The target is the bacterial ribonuclease P protein component.

Target sequence: MKEPRSLTNRAQYTLVYRQGKVWVTSLLVMKAMLNGLSLSRYGFAVTKKVGKAVQRNRLKRLLREIMRLQSLRPGWDIVLIARPAVVNTDYHQLEQAVTKLLDRAKLLESNEWLN

Starting binder sequence: QELENYGGILLSEFDAELLAAGALVEAADLDEELDDEEANEIFGSKENREYFIKLYNENKERREQLVEQLDERGFVFEVSYDPKTGELSARPLQ

Predicted complex (target, then binder):
Amino acid sequence: MKEPRSLTNRAQYTLVYRQGKVWVTSLLVMKAMLNGLSLSRYGFAVTKKVGKAVQRNRLKRLLREIMRLQSLRPGWDIVLIARPAVVNTDYHQLEQAVTKLLDRAKLLESNEWLN
Amino acid sequence: QELENYGGILLSEFDAELLAAGALVEAADLDEELDDEEANEIFGSKENREYFIKLYNENKERREQLVEQLDERGFVFEVSYDPKTGELSARPLQ
Repeated sequence: MKEPRSLTNRAQYTLVYRQGKVWVTSLLVMKAMLNGLSLSRYGFAVTKKVGKAVQRNRLKRLLREIMRLQSLRPGWDIVLIARPAVVNTDYHQLEQAVTKLLDRAKLLESNEWLN
Repeated sequence: QELENYGGILLSEFDAELLAAGALVEAADLDEELDDEEANEIFGSKENREYFIKLYNENKERREQLVEQLDERGFVFEVSYDPKTGELSARPLQ
């Protein structure tokens, strides 16, 4: 793997699309599945339906920066899919949406005491 | 006729199906690299895919209202699919 935190080819994306569990908010759809590895990987889908090339590139950059800073639980392949409403959001709104998705799907590492 | 209460939002069984169908349709529609066979596999069959697309297109306004209402109250909804029965549902998580 050249970059262990990124999904980089179509076969990896297709597997997540076919077998992943799905979570949804007003801004994003997230698909995720266990990958059998000791780390988590992530990728993004921002189609032409979301906006023009400049806006799509901005969104990919924002999403990538947000995900890079997340403390992900190991062993998950994750794809974030931008819904069209995302074009009207700023960094803070997008970050909150990503964090809420990860939290509700239990994909964030926790400092909780185990009982 | 049965309604489930999620933070003051009442969801019918049809509403849950609508949310779930919409999530799958949007995810497949937003991935421009899927061919028809791959897309049909995501839905379990061509017939299921056609049904869910029809359901999505015919109820788009209602679905978007539900998604926004749930999101405003801090819910994320999880989509479940049973390949043996073809049943598709959504469950709000808070």

All structures and outcomes here come from comparing computed models of the complex, not from measurement.

## Trial 1: Leu93

The first mutation puts tryptophan in place of the binder's Leu93, a strand residue that only grazes target Trp23 and Arg104. The variant ranks worse than the parent sequence, the best design so far. Trp93 rests against target Arg104 and Lys106, but binder Val76 loses contact with target Lys100, suggesting that the large ring disturbs nearby packing.

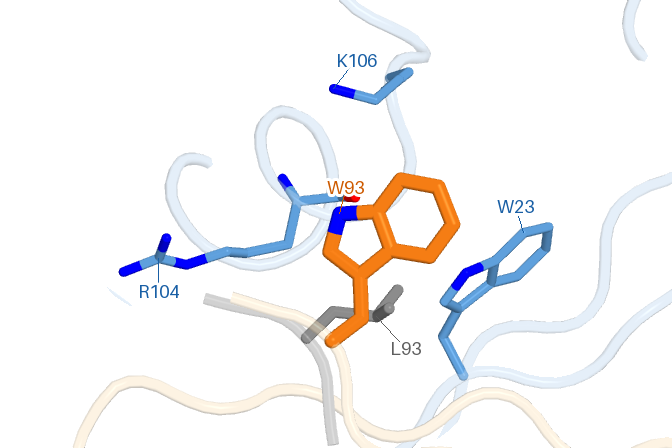
Tryptophan (orange) in place of Leu93 (gray), with target Trp23, Arg104 and Lys106 in blue. Only one of the repeated predictions is pictured each time, with dashes for its possible hydrogen bonds; only those that persist from model to model count as bonds in the text.

## Trial 2: Glu78

Binder Glu78, on a strand, forms a salt bridge with target Lys21 and lies against Trp23. Aspartate in its place is expected to reduce affinity greatly. Asp78 still touches Trp23 but loses the salt bridge, probably because a side chain one methylene shorter cannot carry the charge far enough.

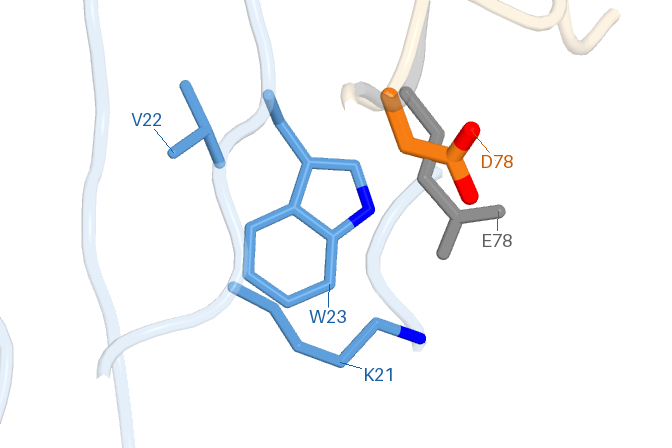
Aspartate in place of Glu78, with target Lys21, Val22 and Trp23.

## Trial 3: Leu34

This trial puts aspartate in place of Leu34, a binder loop residue in faint contact with target Arg10 and Tyr17. The design ranks worse. Asp34 only brushes target Lys48, while binder Glu33 loses its backbone hydrogen bond to Arg10 and binder Glu64 its salt bridge to target Arg83. Another charge may rearrange this already acidic loop.

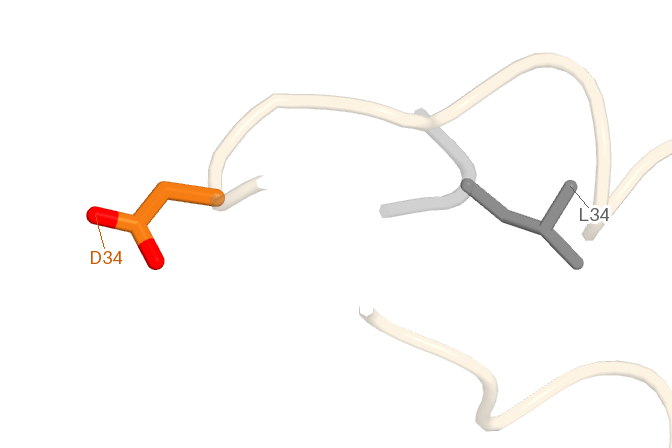
Aspartate in place of Leu34, with the old binder overlaid on the new pose and no target residue close enough to draw.

## Trial 4: Ile42

Ile42, in the binder's second helix, sits against target Tyr17 and Arg18. With tryptophan in its place, predicted affinity falls. The ring keeps Tyr17 but exchanges Arg18 for target Lys31, and binder Glu64 loses its salt bridge. The site seems to suit the more compact side chain.

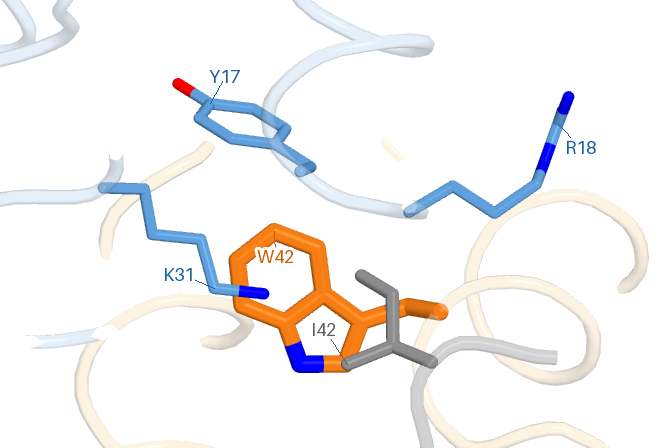
Tryptophan in place of Ile42, with target Tyr17, Arg18 and Lys31.

## Trial 5: Glu26

Next comes serine in place of Glu26, which reaches from the binder's first helix to form a salt bridge with target Arg83. The mutation is expected to reduce affinity. Serine only skims target Val29, Ile81 and Arg83, and binder Glu64 also parts from that arginine. Losing both acidic partners of Arg83 is the likely cost.

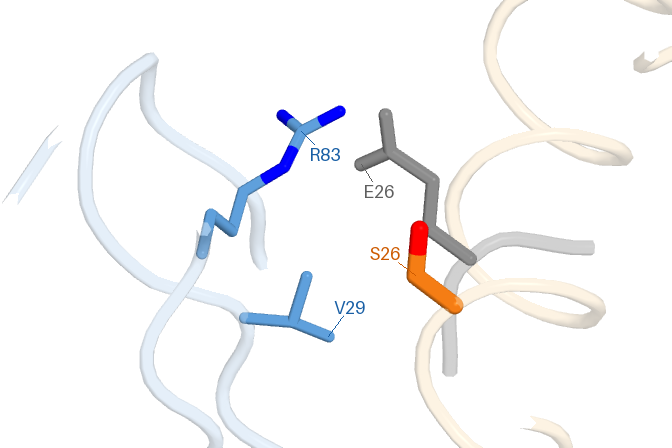
Serine in place of Glu26, with target Val29 and Arg83.

## Trial 6: Asp71

Asp71, in the binder's third helix, hydrogen bonds to the side chain and backbone of target Ser26, and holds target Lys100 through a salt bridge and a backbone hydrogen bond. Leucine in its place ranks worse. Leu71 still touches Ser26 but makes none of these bonds, so nonpolar contact appears to be a poor substitute for the polar network.

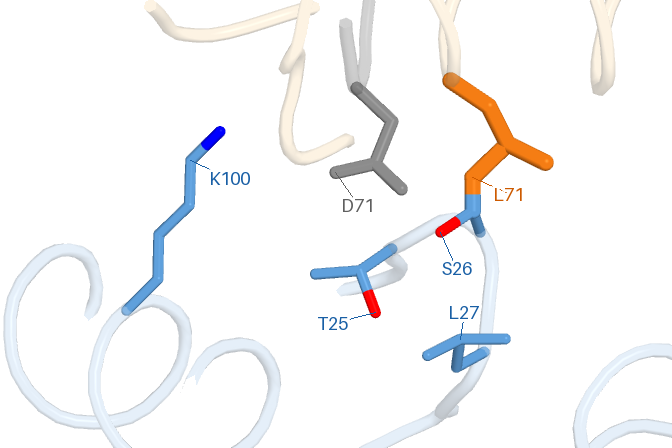
Leucine in place of Asp71, with target Thr25, Ser26, Leu27 and Lys100.

## Trial 7: Val76

The mutation is tryptophan in place of Val76, a binder strand residue nestled among target Trp23, Thr25, Lys100, Leu101 and Arg104. The variant ranks far worse. Trp76 retains only Trp23 and Arg104, and binder Val67 separates from target Ser26. The indole is probably too large for the hollow that valine fills.

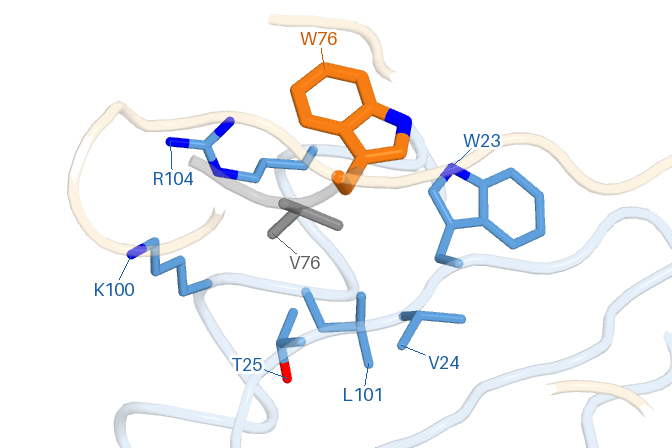
Tryptophan in place of Val76, with target Trp23, Val24, Thr25, Lys100, Leu101 and Arg104.

## Trial 8: Phe77

On the same binder strand, Phe77 lies against target Val24, and their backbones share a hydrogen bond. Glycine in place of Phe77 is expected to reduce affinity sharply. The complex cannot be modelled reliably, so the new contacts are unknown. Glycine removes the aromatic ring and makes the backbone more flexible, and either change could undermine strand pairing.

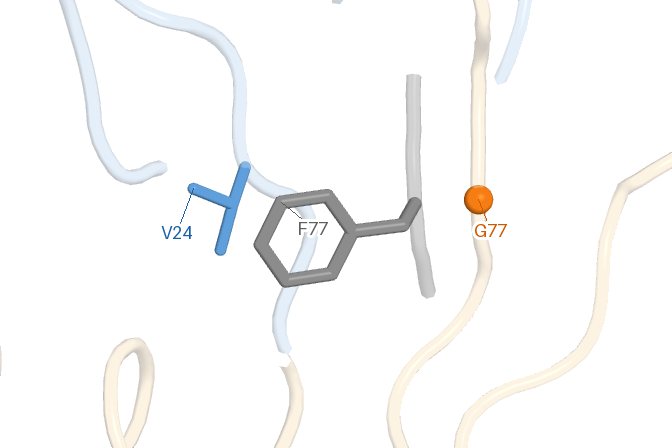
Glycine in place of Phe77, overlaid on the earlier design's pose, with target Val24.

## Trial 9: Ala23

Ala23, in the binder's first helix, lightly touches target Val22 and Val24. Valine in its place ranks far worse. It makes firmer contact with Val22, but binder Val79 loses its own packing there, and binder Asp29 loses a salt bridge with target Lys49. The branched side chain may crowd the interface, and it is also less suited to a helix.

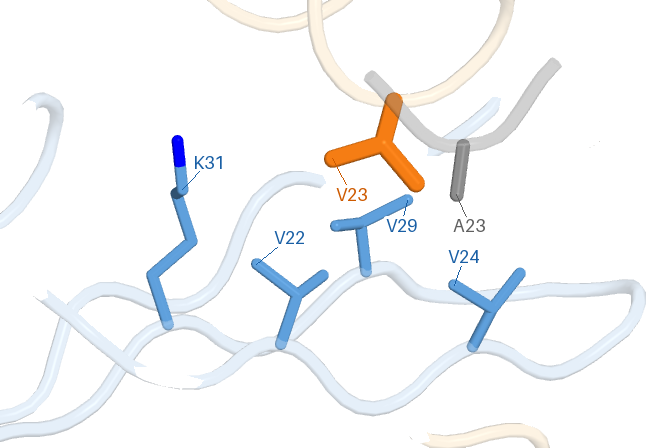
Valine in place of Ala23, with target Val22, Val24, Val29 and Lys31.

## Trial 10: Glu17

This trial puts glutamine in place of Glu17, a residue of the binder's first helix with no consistent target contact. The mutation is expected to enhance affinity and joins the parent sequence. Gln17 has no consistent partner either. The change removes a negative charge at nearly constant size, but the contacts do not explain the gain.

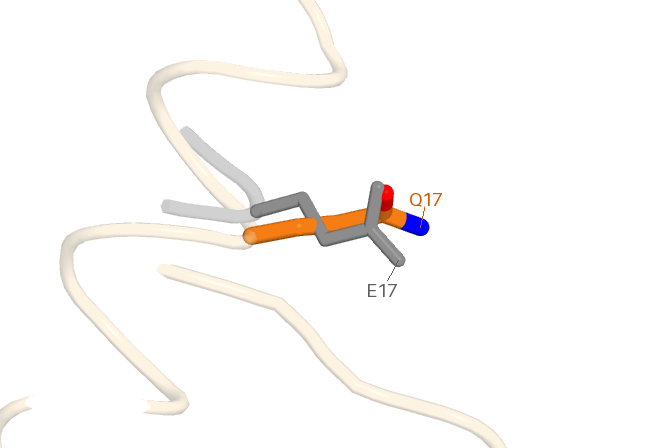
Glutamine in place of Glu17, with no target residue close enough to draw.

## Trial 11: Glu78

In the new parent sequence, binder Glu78 lies against target Lys21 and Trp23, with a salt bridge to the first and a hydrogen bond to the second. Glycine in its place ranks worse, leaving only faint contact with target Val22 and Trp23. Both glycine and aspartate forfeit the Lys21 bridge, which suggests that this position needs reach as well as charge.

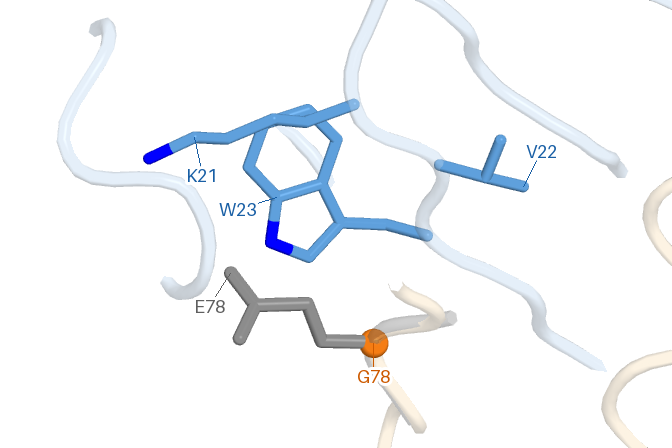
Glycine in place of Glu78, with target Lys21, Val22 and Trp23.

## Trial 12: Leu30

Leu30 ends the binder's first helix and contacts target Thr47 and Ile81. With alanine in its place the design ranks better, and the mutation is carried forward. Ala30 sits against target Ala45 and Thr47. Binder Ala27 now touches Ile81 and makes a backbone hydrogen bond to target Tyr17, while binder Asp29 hydrogen bonds to Thr47. The smaller side chain probably lets the helix settle closer, outweighing lost contacts with target Arg83 and Trp23.

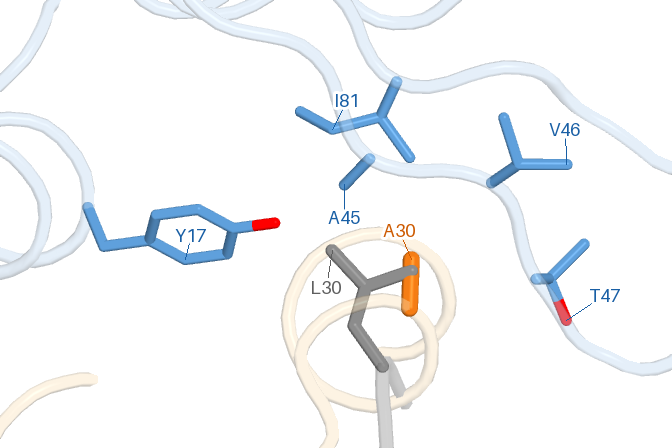
Alanine in place of Leu30, with target Tyr17, Ala45, Val46, Thr47 and Ile81.

## Trial 13: Val67

Val67, in the binder's third helix, rests on target Ser26. Isoleucine in its place leaves predicted affinity about the same and is not kept. Ile67 touches the same serine. Binder Glu64 regains its salt bridge with target Arg83 while binder Ala27 loses its bond to target Tyr17, changes that may cancel.

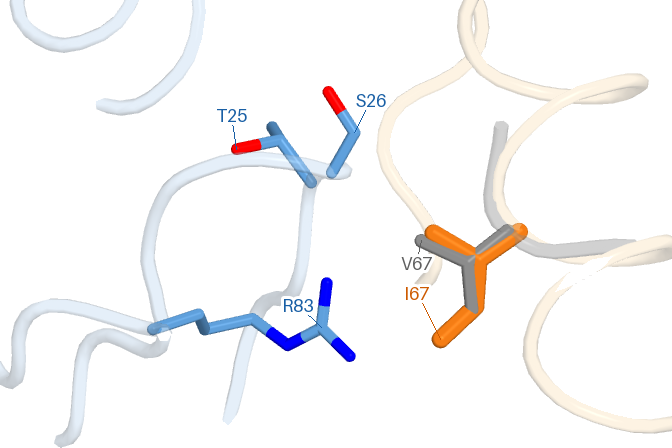
Isoleucine in place of Val67, with target Thr25, Ser26 and Arg83.

## Trial 14: Leu93

The mutation is isoleucine in place of binder Leu93, which still only grazes target Trp23 and Arg104. It is expected to enhance affinity and enters the parent sequence. Ile93 leans on Arg104. Binder Glu64 bridges to target Arg83, and binder Val67 and Glu78 gain packing against target Thr25 and Lys21 respectively, although binder Phe77 loses its packing against target Val24. Tryptophan also reaches Arg104 from here, so the benefit more likely reflects isoleucine's modest size and preference for strands than that contact alone.

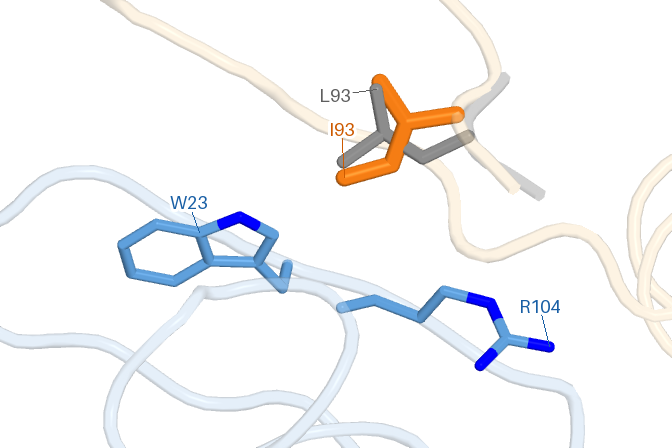
Isoleucine in place of Leu93, with target Trp23 and Arg104.

## Trial 15: Val67

Isoleucine in place of binder Val67 is tried again, now that the valine touches both target Thr25 and Ser26. The ranking is essentially unchanged, and valine stays. Ile67 keeps both contacts and adds target Val24, but the extra packing apparently contributes little.

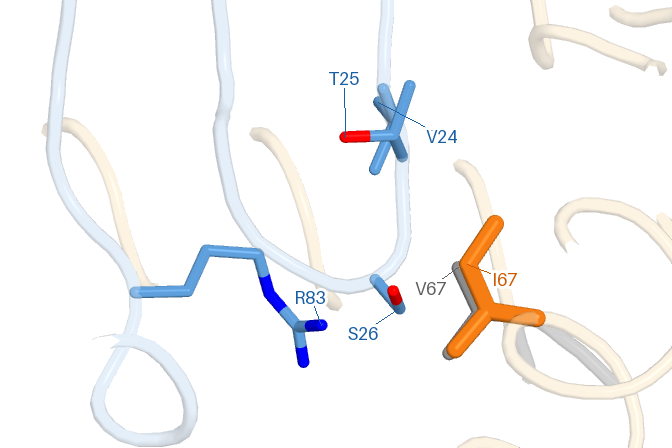
Isoleucine in place of Val67, with target Val24, Thr25, Ser26 and Arg83.

## Trial 16: Glu68

Glu68, in the binder's third helix, makes only glancing contact with target Ser26. Glutamine in its place ranks about level with the parent sequence and is not adopted. Gln68 is just as peripheral, so the charge here seems to matter little.

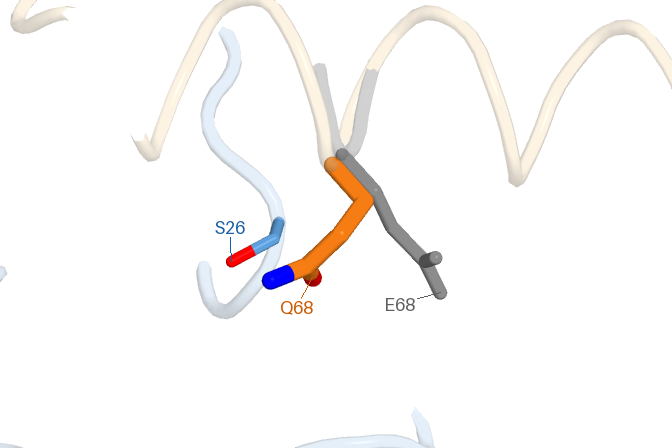
Glutamine in place of Glu68, with target Ser26.

## The resulting design

The best design carries glutamine in place of Glu17, alanine in place of Leu30 and isoleucine in place of Leu93. It ranks far better than the starting binder, and its interface is predicted with confidence.

Final binder sequence: QELENYGGILLSEFDAQLLAAGALVEAADADEELDDEEANEIFGSKENREYFIKLYNENKERREQLVEQLDERGFVFEVSYDPKTGELSARPIQ

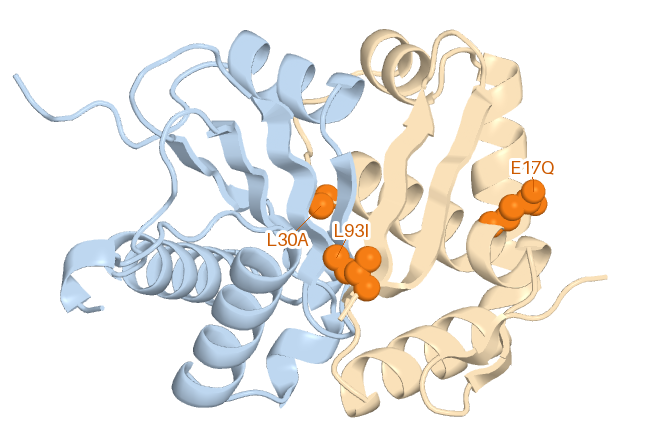
The final complex, with the target pale blue, the binder pale orange and the mutated side chains as orange spheres.

The predictions favor a binder strand that pairs with the target's, joining the backbones of binder Phe77 and Val79 to target Val24 and Val22. Along this strand, position 76 suits a compact hydrophobic side chain, and position 78 an acid long enough to reach target Lys21. Other acids anchor the flanks: binder Asp71 at target Ser26 and Lys100, and binder Glu26 at target Arg83.

Elsewhere on the binder, the models prefer alanine at 23 and 30, where the first helix meets the target, and isoleucine at 42 and 93. They also prefer glutamine at 17, for no evident reason. They disfavor tryptophan at 42, 76 or 93, glycine in the pairing strand, aspartate at 34, and replacements that break the salt bridges of the anchoring acids.